Substitutions in a Nanobody Against Cas2

The target is the CRISPR-associated endoribonuclease Cas2 from Candidatus Saccharibacteria.

Target sequence: MRMIIFFDLPMTNANERKTYATFRKRLTQEGFVMMQQSVYTKLVLNSTNEKSTHDRIKKIIPENGIVQLLTVTENQFASMEYLAGKYDELSIQNTDRTVIL

Starting nanobody, numbered sequentially: QVQLQESGGGLVQAGGSLRLSCTTSGFTSNTKQISWFRQAPGEEREFVGAIRWIGGRTDYADSVKGRFTISRDNAKNTFYLQMNSLKTEDTAVYYCAALVSNPAVLEDDMFTDYWGQGTQVTVSS

The predicted pose of the binder on its target:
Amino acid sequence: MRMIIFFDLPMTNANERKTYATFRKRLTQEGFVMMQQSVYTKLVLNSTNEKSTHDRIKKIIPENGIVQLLTVTENQFASMEYLAGKYDELSIQNTDRTVIL
Amino acid sequence: QVQLQESGGGLVQAGGSLRLSCTTSGFTSNTKQISWFRQAPGEEREFVGAIRWIGGRTDYADSVKGRFTISRDNAKNTFYLQMNSLKTEDTAVYYCAALVSNPAVLEDDMFTDYWGQGTQVTVSS
């Protein structure tokens, strides 16, 4: 299973930017890796791991903005079509050491 | 290098309209948003509004909401601030700024603003 988080957080002042950076840091600490700007993904091996990850993410959601979670099968994730650009190009520019496709 | 240049400032009567332009170059995949700020003499720089680089979502300060609109022309690498129903309180130097992130940095300093030189807007009664 693959968990995908999409977020759109406000960045108009110092407090909002701090909240943005903190949320990203916490996603990375949970094992999420950046797929593209504001889109993070995590491979989860079973429903217990998905549930525990889901519960921890709920505790760190910022008060303002939009945060969306979609869980898909590995086959669905592998079927992702790049209509423009490629994941590897974005990963090269924004590398975390643990990016796994 | 991100570079920004504002234009379109000037003198306008209260109740009038003015459109500012922000011509941009040197952007990368790390650019998050383009913002407009303003600064009146002796005051701190004030947030006016912003547009997300991806998706185009806009946010506005309460003082300008409903009067100001931000838009983008991708073909010209230009962002616009349409200012309607102008008030004397809108008199300021207007700046555009690009917010750039460094995804390798997880702390508060992951963000850097790049500023234009500013354009004067004067609203007369």

All structures and binding effects here are computed predictions, and experiments might show something different.

1. The first variant changes binder Pro103 to Ser in CDR3. The proline rests against target Met34, and its backbone hydrogen-bonds to target Arg24. Predicted binding is weaker, so the starting design remains the running best. No reliable pose emerges with serine; the rigid proline ring may help hold the loop in its binding shape.

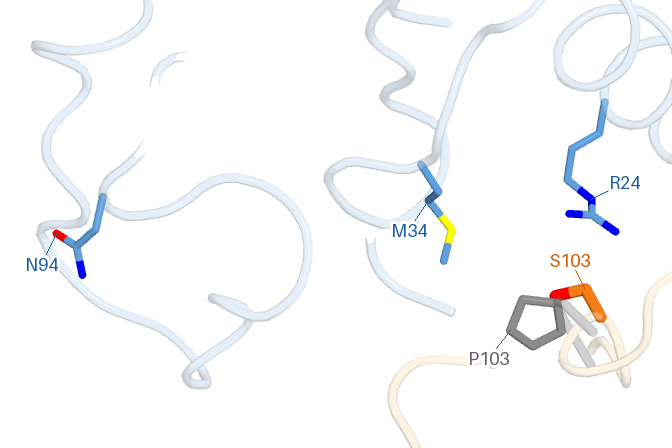
Pro103 to Ser, with the old side chain gray, the new one orange, and target Arg24, Met34 and Asn94 blue. Here and below, any dashes link polar atoms that lie close in one sampled model; the text follows the consensus of the predictions, so the two can differ.

2. Asp108 to Trp replaces a CDR3 residue that lies against target Lys18. Predicted affinity is about the same, and the substitution is not kept. The binder shifts, with tryptophan still touching Lys18, so the added bulk appears to offer no net benefit.

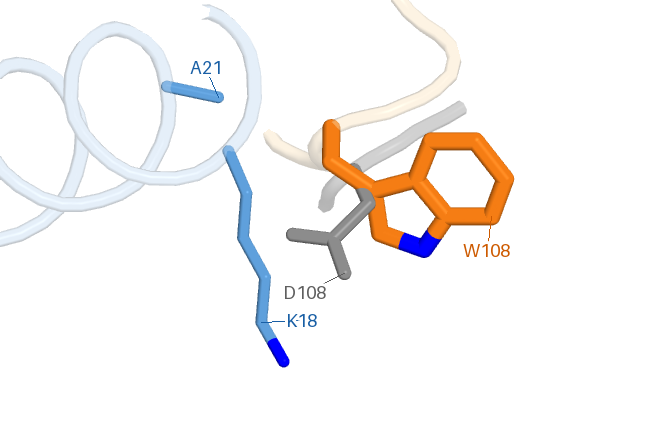
Asp108 to Trp beside target Lys18 and Ala21.

3. Arg52 to Phe alters CDR2, where the arginine forms a salt bridge with target Asp8, hydrogen-bonds to the backbone of target Leu9 and touches target Met11. Predicted binding is far weaker, and arginine stays. The variant cannot be placed with confidence, plausibly because a phenyl ring supplies neither the charge nor the hydrogen-bond donors.

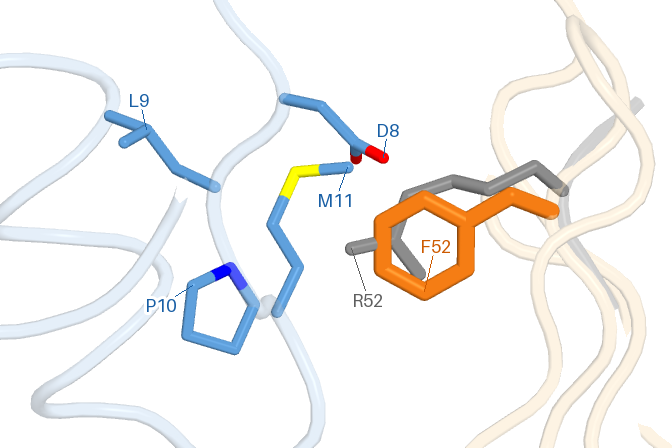
Arg52 to Phe with target Asp8, Leu9, Pro10 and Met11.

4. Arg52 to Ile puts a branched hydrophobic residue in place of the same arginine, the partner of target Asp8, Leu9 and Met11. The substitution is computed to be unfavorable and is dropped. Again the pose is uncertain, suggesting that nonpolar surface cannot replace the polar interactions here.

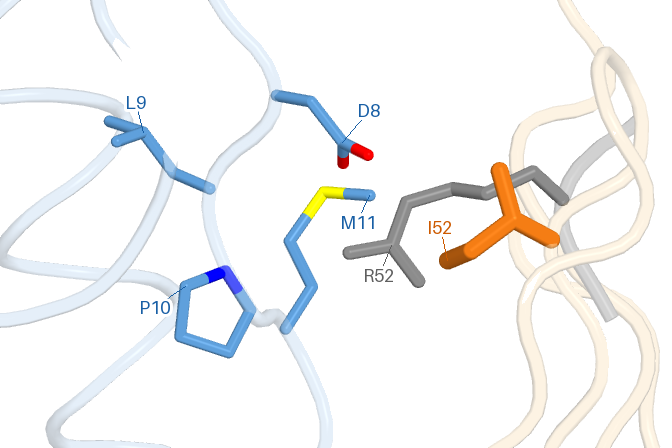
Arg52 to Ile with target Asp8, Leu9, Pro10 and Met11.

5. In CDR1, Lys32 to Met replaces a side chain that contacts target Met11 and hydrogen-bonds to target Tyr20 and Gln37. Predicted affinity is much higher, and this variant becomes the running best. Methionine nestles against all three residues. It probably fills the same space without the cost of stripping water from a charged amine, a cost that lysine's hydrogen bonds may not repay.

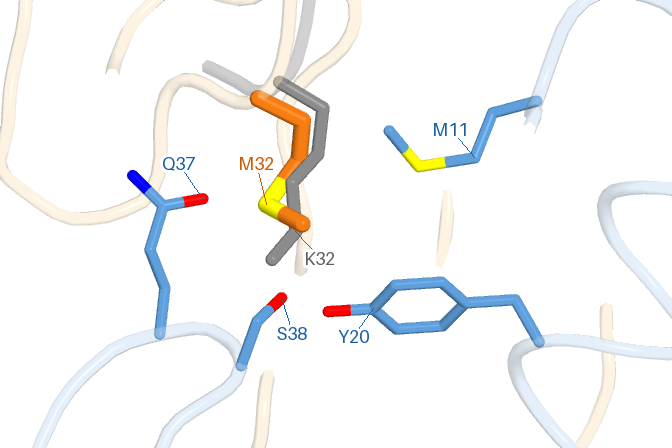
Lys32 to Met among target Met11, Tyr20, Gln37 and Ser38.

6. Phe111 to Arg and Asp113 to Asn are made together in CDR3. The phenylalanine lies against target Met11, Arg17 and Tyr20, while the aspartate forms a salt bridge with that arginine. Predicted binding is weaker, and neither is kept. Neither new residue holds a lasting contact, and the pose moves: binder Pro103 and Val105 lose their backbone hydrogen bonds to target Arg24, although binder Ser101 gains a bond to it. Lost aromatic packing, lost charge pairing or both could be responsible.

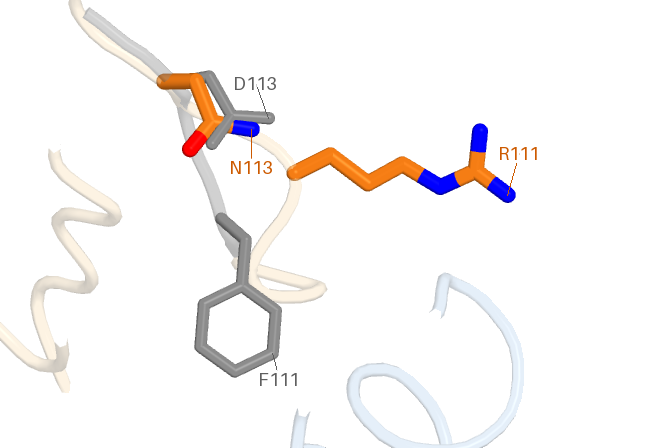
Phe111 to Arg and Asp113 to Asn, with the old binder laid onto the new pose.

7. Arg52 to Thr is paired with Asp113 to Glu. The arginine engages target Asp8, Leu9 and Met11, and the aspartate pairs with target Arg17. This combination has lower predicted affinity and is set aside. Glutamate preserves the salt bridge, whereas threonine only grazes Asp8. The contacts point toward position 52 as the cause, though the variant does not separate the two effects.

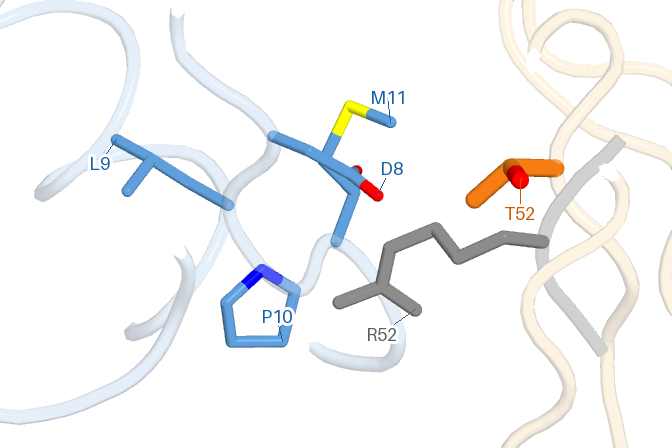
Arg52 to Thr near target Asp8, Leu9, Pro10 and Met11.

8. Asp113 to Tyr exchanges the salt-bridge partner of target Arg17 for an aromatic residue. Predicted binding is essentially unchanged, and the running best stands. In a shifted pose, tyrosine brushes target Met11 and Arg17, while binder Arg52 gains packing against target Asp8. The bridge at position 113 seems dispensable, at least when the interface can readjust.

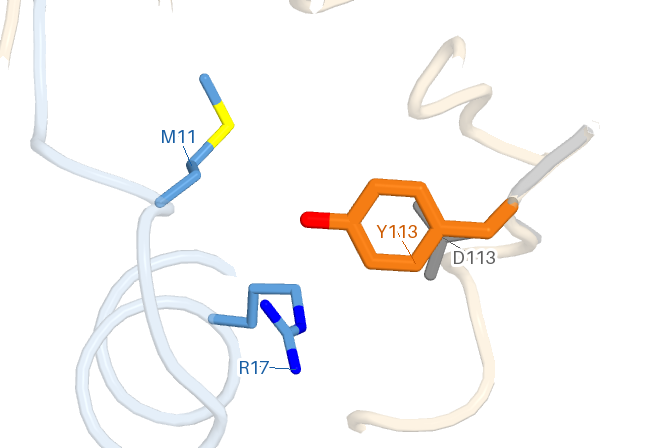
Asp113 to Tyr near target Met11 and Arg17, with the old binder laid onto the new pose.

9. Glu107 to Ser and Met110 to Tyr both fall in CDR3. The glutamate forms a salt bridge with target Lys25, and the methionine covers target Tyr20, Ala21 and Arg24. The pair is computed to be roughly neutral and is not carried forward. Serine makes only slight contact with Ala21, tyrosine keeps methionine's partners, and binder Asp108 loses contact with target Lys18. The two effects could each be small, or they could cancel.

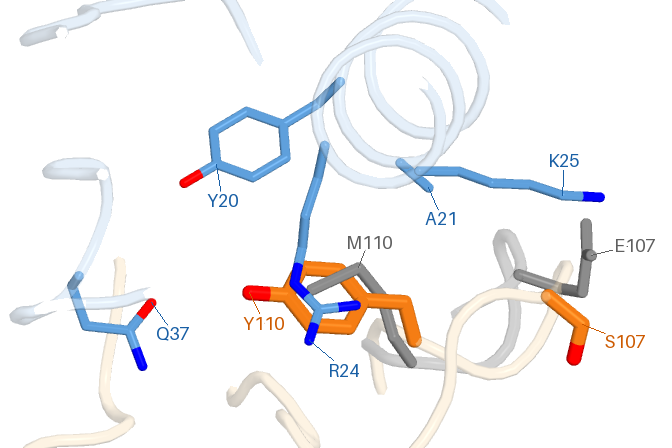
Met110 to Tyr and Glu107 to Ser with target Tyr20, Ala21, Arg24, Lys25 and Gln37.

10. Ser29 to Gln in CDR1 now accompanies Glu107 to Ser. Ser29 hydrogen-bonds to target Asp88 and, through its backbone, to target Gln37; Glu107 pairs with target Lys25. Predicted binding is stronger, and both substitutions enter the running best. Glutamine keeps the backbone bond and trades the Asp88 bond for packing against target Leu90, while Ser107 skims target Ala21. Glutamine's longer reach may help, but neither substitution is tested alone.

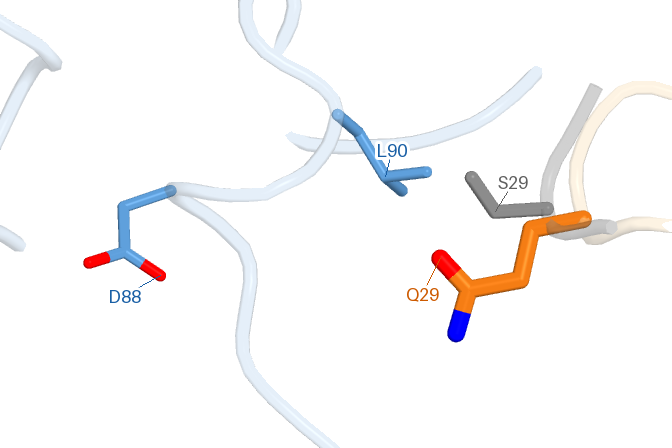
Ser29 to Gln beside target Asp88 and Leu90.

11. Gln29 to Asn is combined with Leu106 to Lys in CDR3. The glutamine contacts target Gln37 and Leu90, and the leucine sits loosely by target Ala21, Arg24, Lys25 and Thr28. Predicted affinity is lower, so both are discarded. The pose shifts, leaving asparagine in faint contact with Gln37 and lysine in faint contact with Arg24 and Lys25. A shorter reach at position 29 and a positive charge near basic residues are both plausible causes.

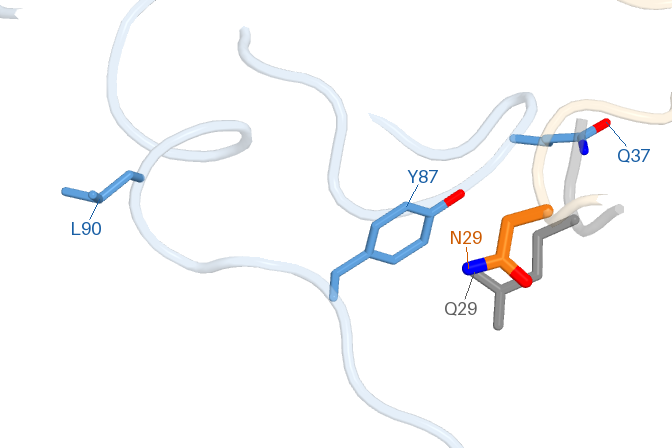
Gln29 to Asn with target Gln37, Tyr87 and Leu90.

12. Arg52 to Lys comes with Leu106 to Met. The arginine holds target Asp8, Leu9 and Met11, while the leucine lightly touches the target helix around Arg24. Little changes in predicted binding, and the running best is retained. Lysine reproduces arginine's salt bridge, hydrogen bond and packing, and methionine settles against target Arg24 and Thr28. Binder Arg57 gains packing with Asp8, but binder Gln29 loses it with target Leu90. A long, positive side chain appears to meet the main need at position 52.

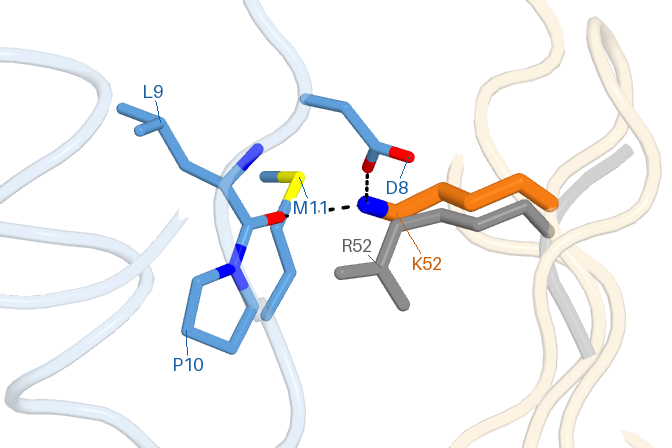
Arg52 to Lys with target Asp8, Leu9, Pro10 and Met11.

13. Gly55 to Ser adds a side chain at a CDR2 position with no consistent target contact. The substitution is computed to be favorable and joins the running best. Serine hydrogen-bonds to target Asp8. Binder Arg52 loses its bond to the target Leu9 backbone but gains packing against target Asp8 and Pro10, and binder Arg57 meets target Ile66. The gain likely reflects an added donor for the carboxylate, perhaps helped by the closer fit nearby.

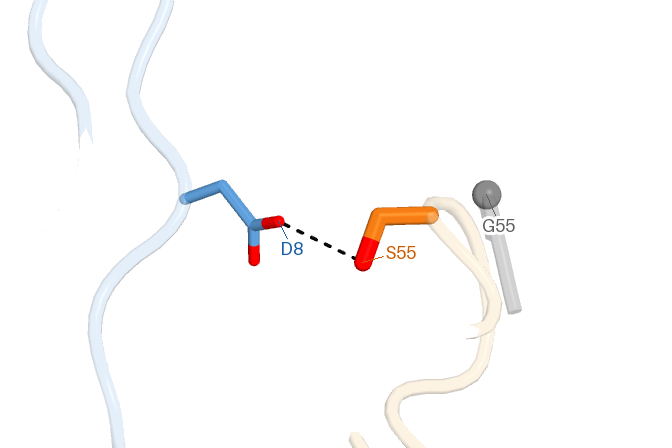
Gly55 to Ser beside target Asp8.

14. Met110 to Tyr is now made alone, replacing the methionine that lies across target Tyr20, Ala21 and Arg24. Predicted binding is weaker, and methionine stays. Tyrosine touches the same residues, but binder Arg57 parts from target Ile66 and binder Asp108 from target Lys18. The latter loss also occurs in variant 9, so the rigid ring may disturb neighboring contacts, at a cost masked there by the second substitution or the different background.

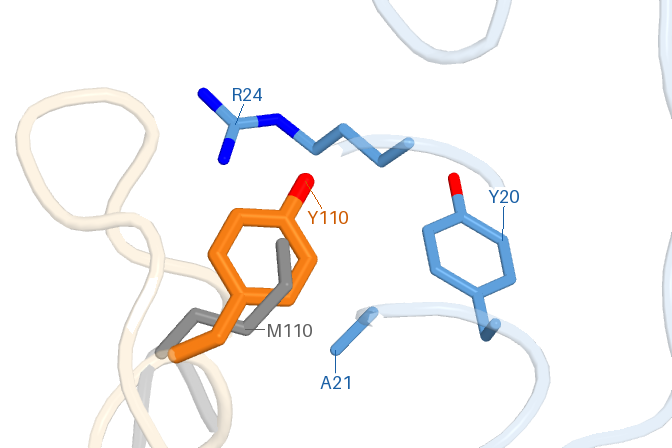
Met110 to Tyr against target Tyr20, Ala21 and Arg24.

15. Arg52 to Glu is paired with Asp113 to Ser. The arginine runs along target Asp8 through Met11 and forms a salt bridge with Asp8; the aspartate pairs with target Arg17. Predicted affinity is far lower, and neither is kept. Glutamate only grazes Asp8, Leu9 and Met11, serine has no stable partner, and binder Gln33 loses its packing against Met11. Charge reversal beside Asp8 is a likely cause, though the serine may contribute.

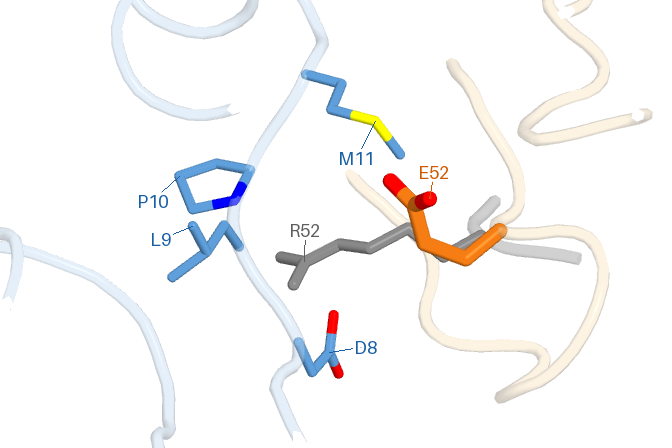
Arg52 to Glu with target Asp8, Leu9, Pro10 and Met11.

16. Val105 to Trp enlarges a CDR3 residue whose backbone hydrogen-bonds to target Arg24. The change is computed to be unfavorable, so valine remains. Tryptophan keeps that bond and adds no others, and the contacts do not explain the loss.

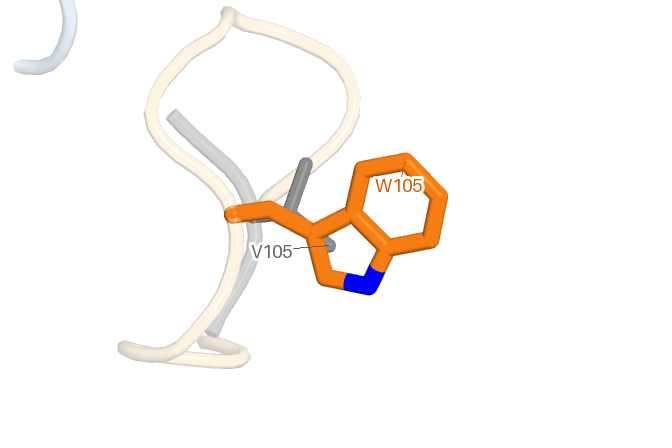
Val105 to Trp in close-up.

17. Arg52 to Glu is made alone, replacing the arginine that pairs with target Asp8 and lines target Leu9, Pro10 and Met11. Predicted binding is far weaker, and the running best is unchanged. Glutamate places its negative charge close to Asp8. Binder Gln29 and Thr31 lose their backbone bonds to target Gln37, which bonds instead to binder Asn30 and Ser101. Repulsion in place of attraction probably unsettles the interface, and could by itself account for variant 15.

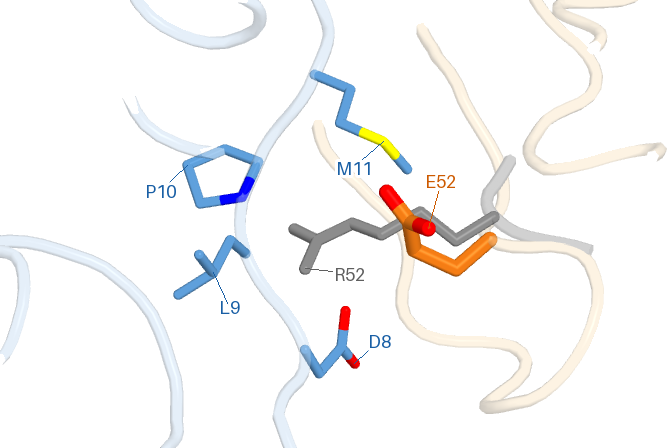
Arg52 to Glu beside target Asp8, Leu9, Pro10 and Met11.

The best design overall is variant 13, which carries Ser29 to Gln, Lys32 to Met, Gly55 to Ser and Glu107 to Ser. Its predicted binding is far stronger than that of the starting design, and its interface is modelled with confidence.

Final sequence: QVQLQESGGGLVQAGGSLRLSCTTSGFTQNTMQISWFRQAPGEEREFVGAIRWISGRTDYADSVKGRFTISRDNAKNTFYLQMNSLKTEDTAVYYCAALVSNPAVLSDDMFTDYWGQGTQVTVSS

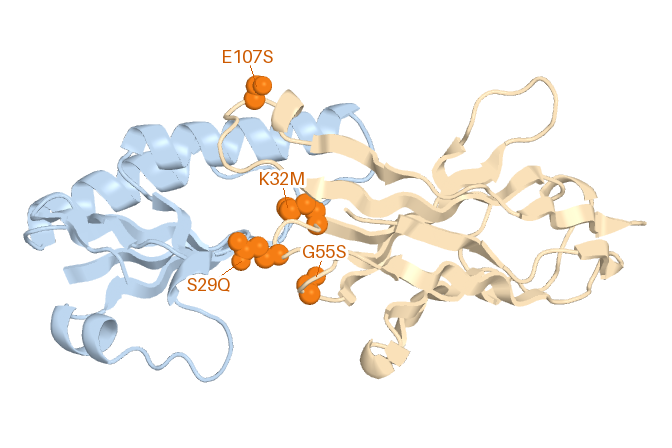
The final complex, with the target pale blue, the binder pale orange and the side chains that differ from the start as orange spheres.

Against this target, the predictions favor positive charge and hydrogen-bond donors around target Asp8. Binder position 52 suits arginine, with lysine apparently tolerated, and serine at 55 adds a donor. The patch formed by target Met11, Tyr20 and Gln37 favors uncharged, flexible methionine over lysine at binder position 32. Glutamine at 29 and serine at 107 are favored as a pair.

Along the target helix from Arg17 to Arg24, the favored design keeps binder Met110 and Phe111 for hydrophobic packing, and Pro103 and Val105 for backbone hydrogen bonds. Binder positions 108 and 113 look more permissive, since each accepts an aromatic residue with little predicted change. The predictions argue most strongly against glutamate or phenylalanine at 52, and also against isoleucine there, serine at 103, tryptophan at 105 and tyrosine alone at 110.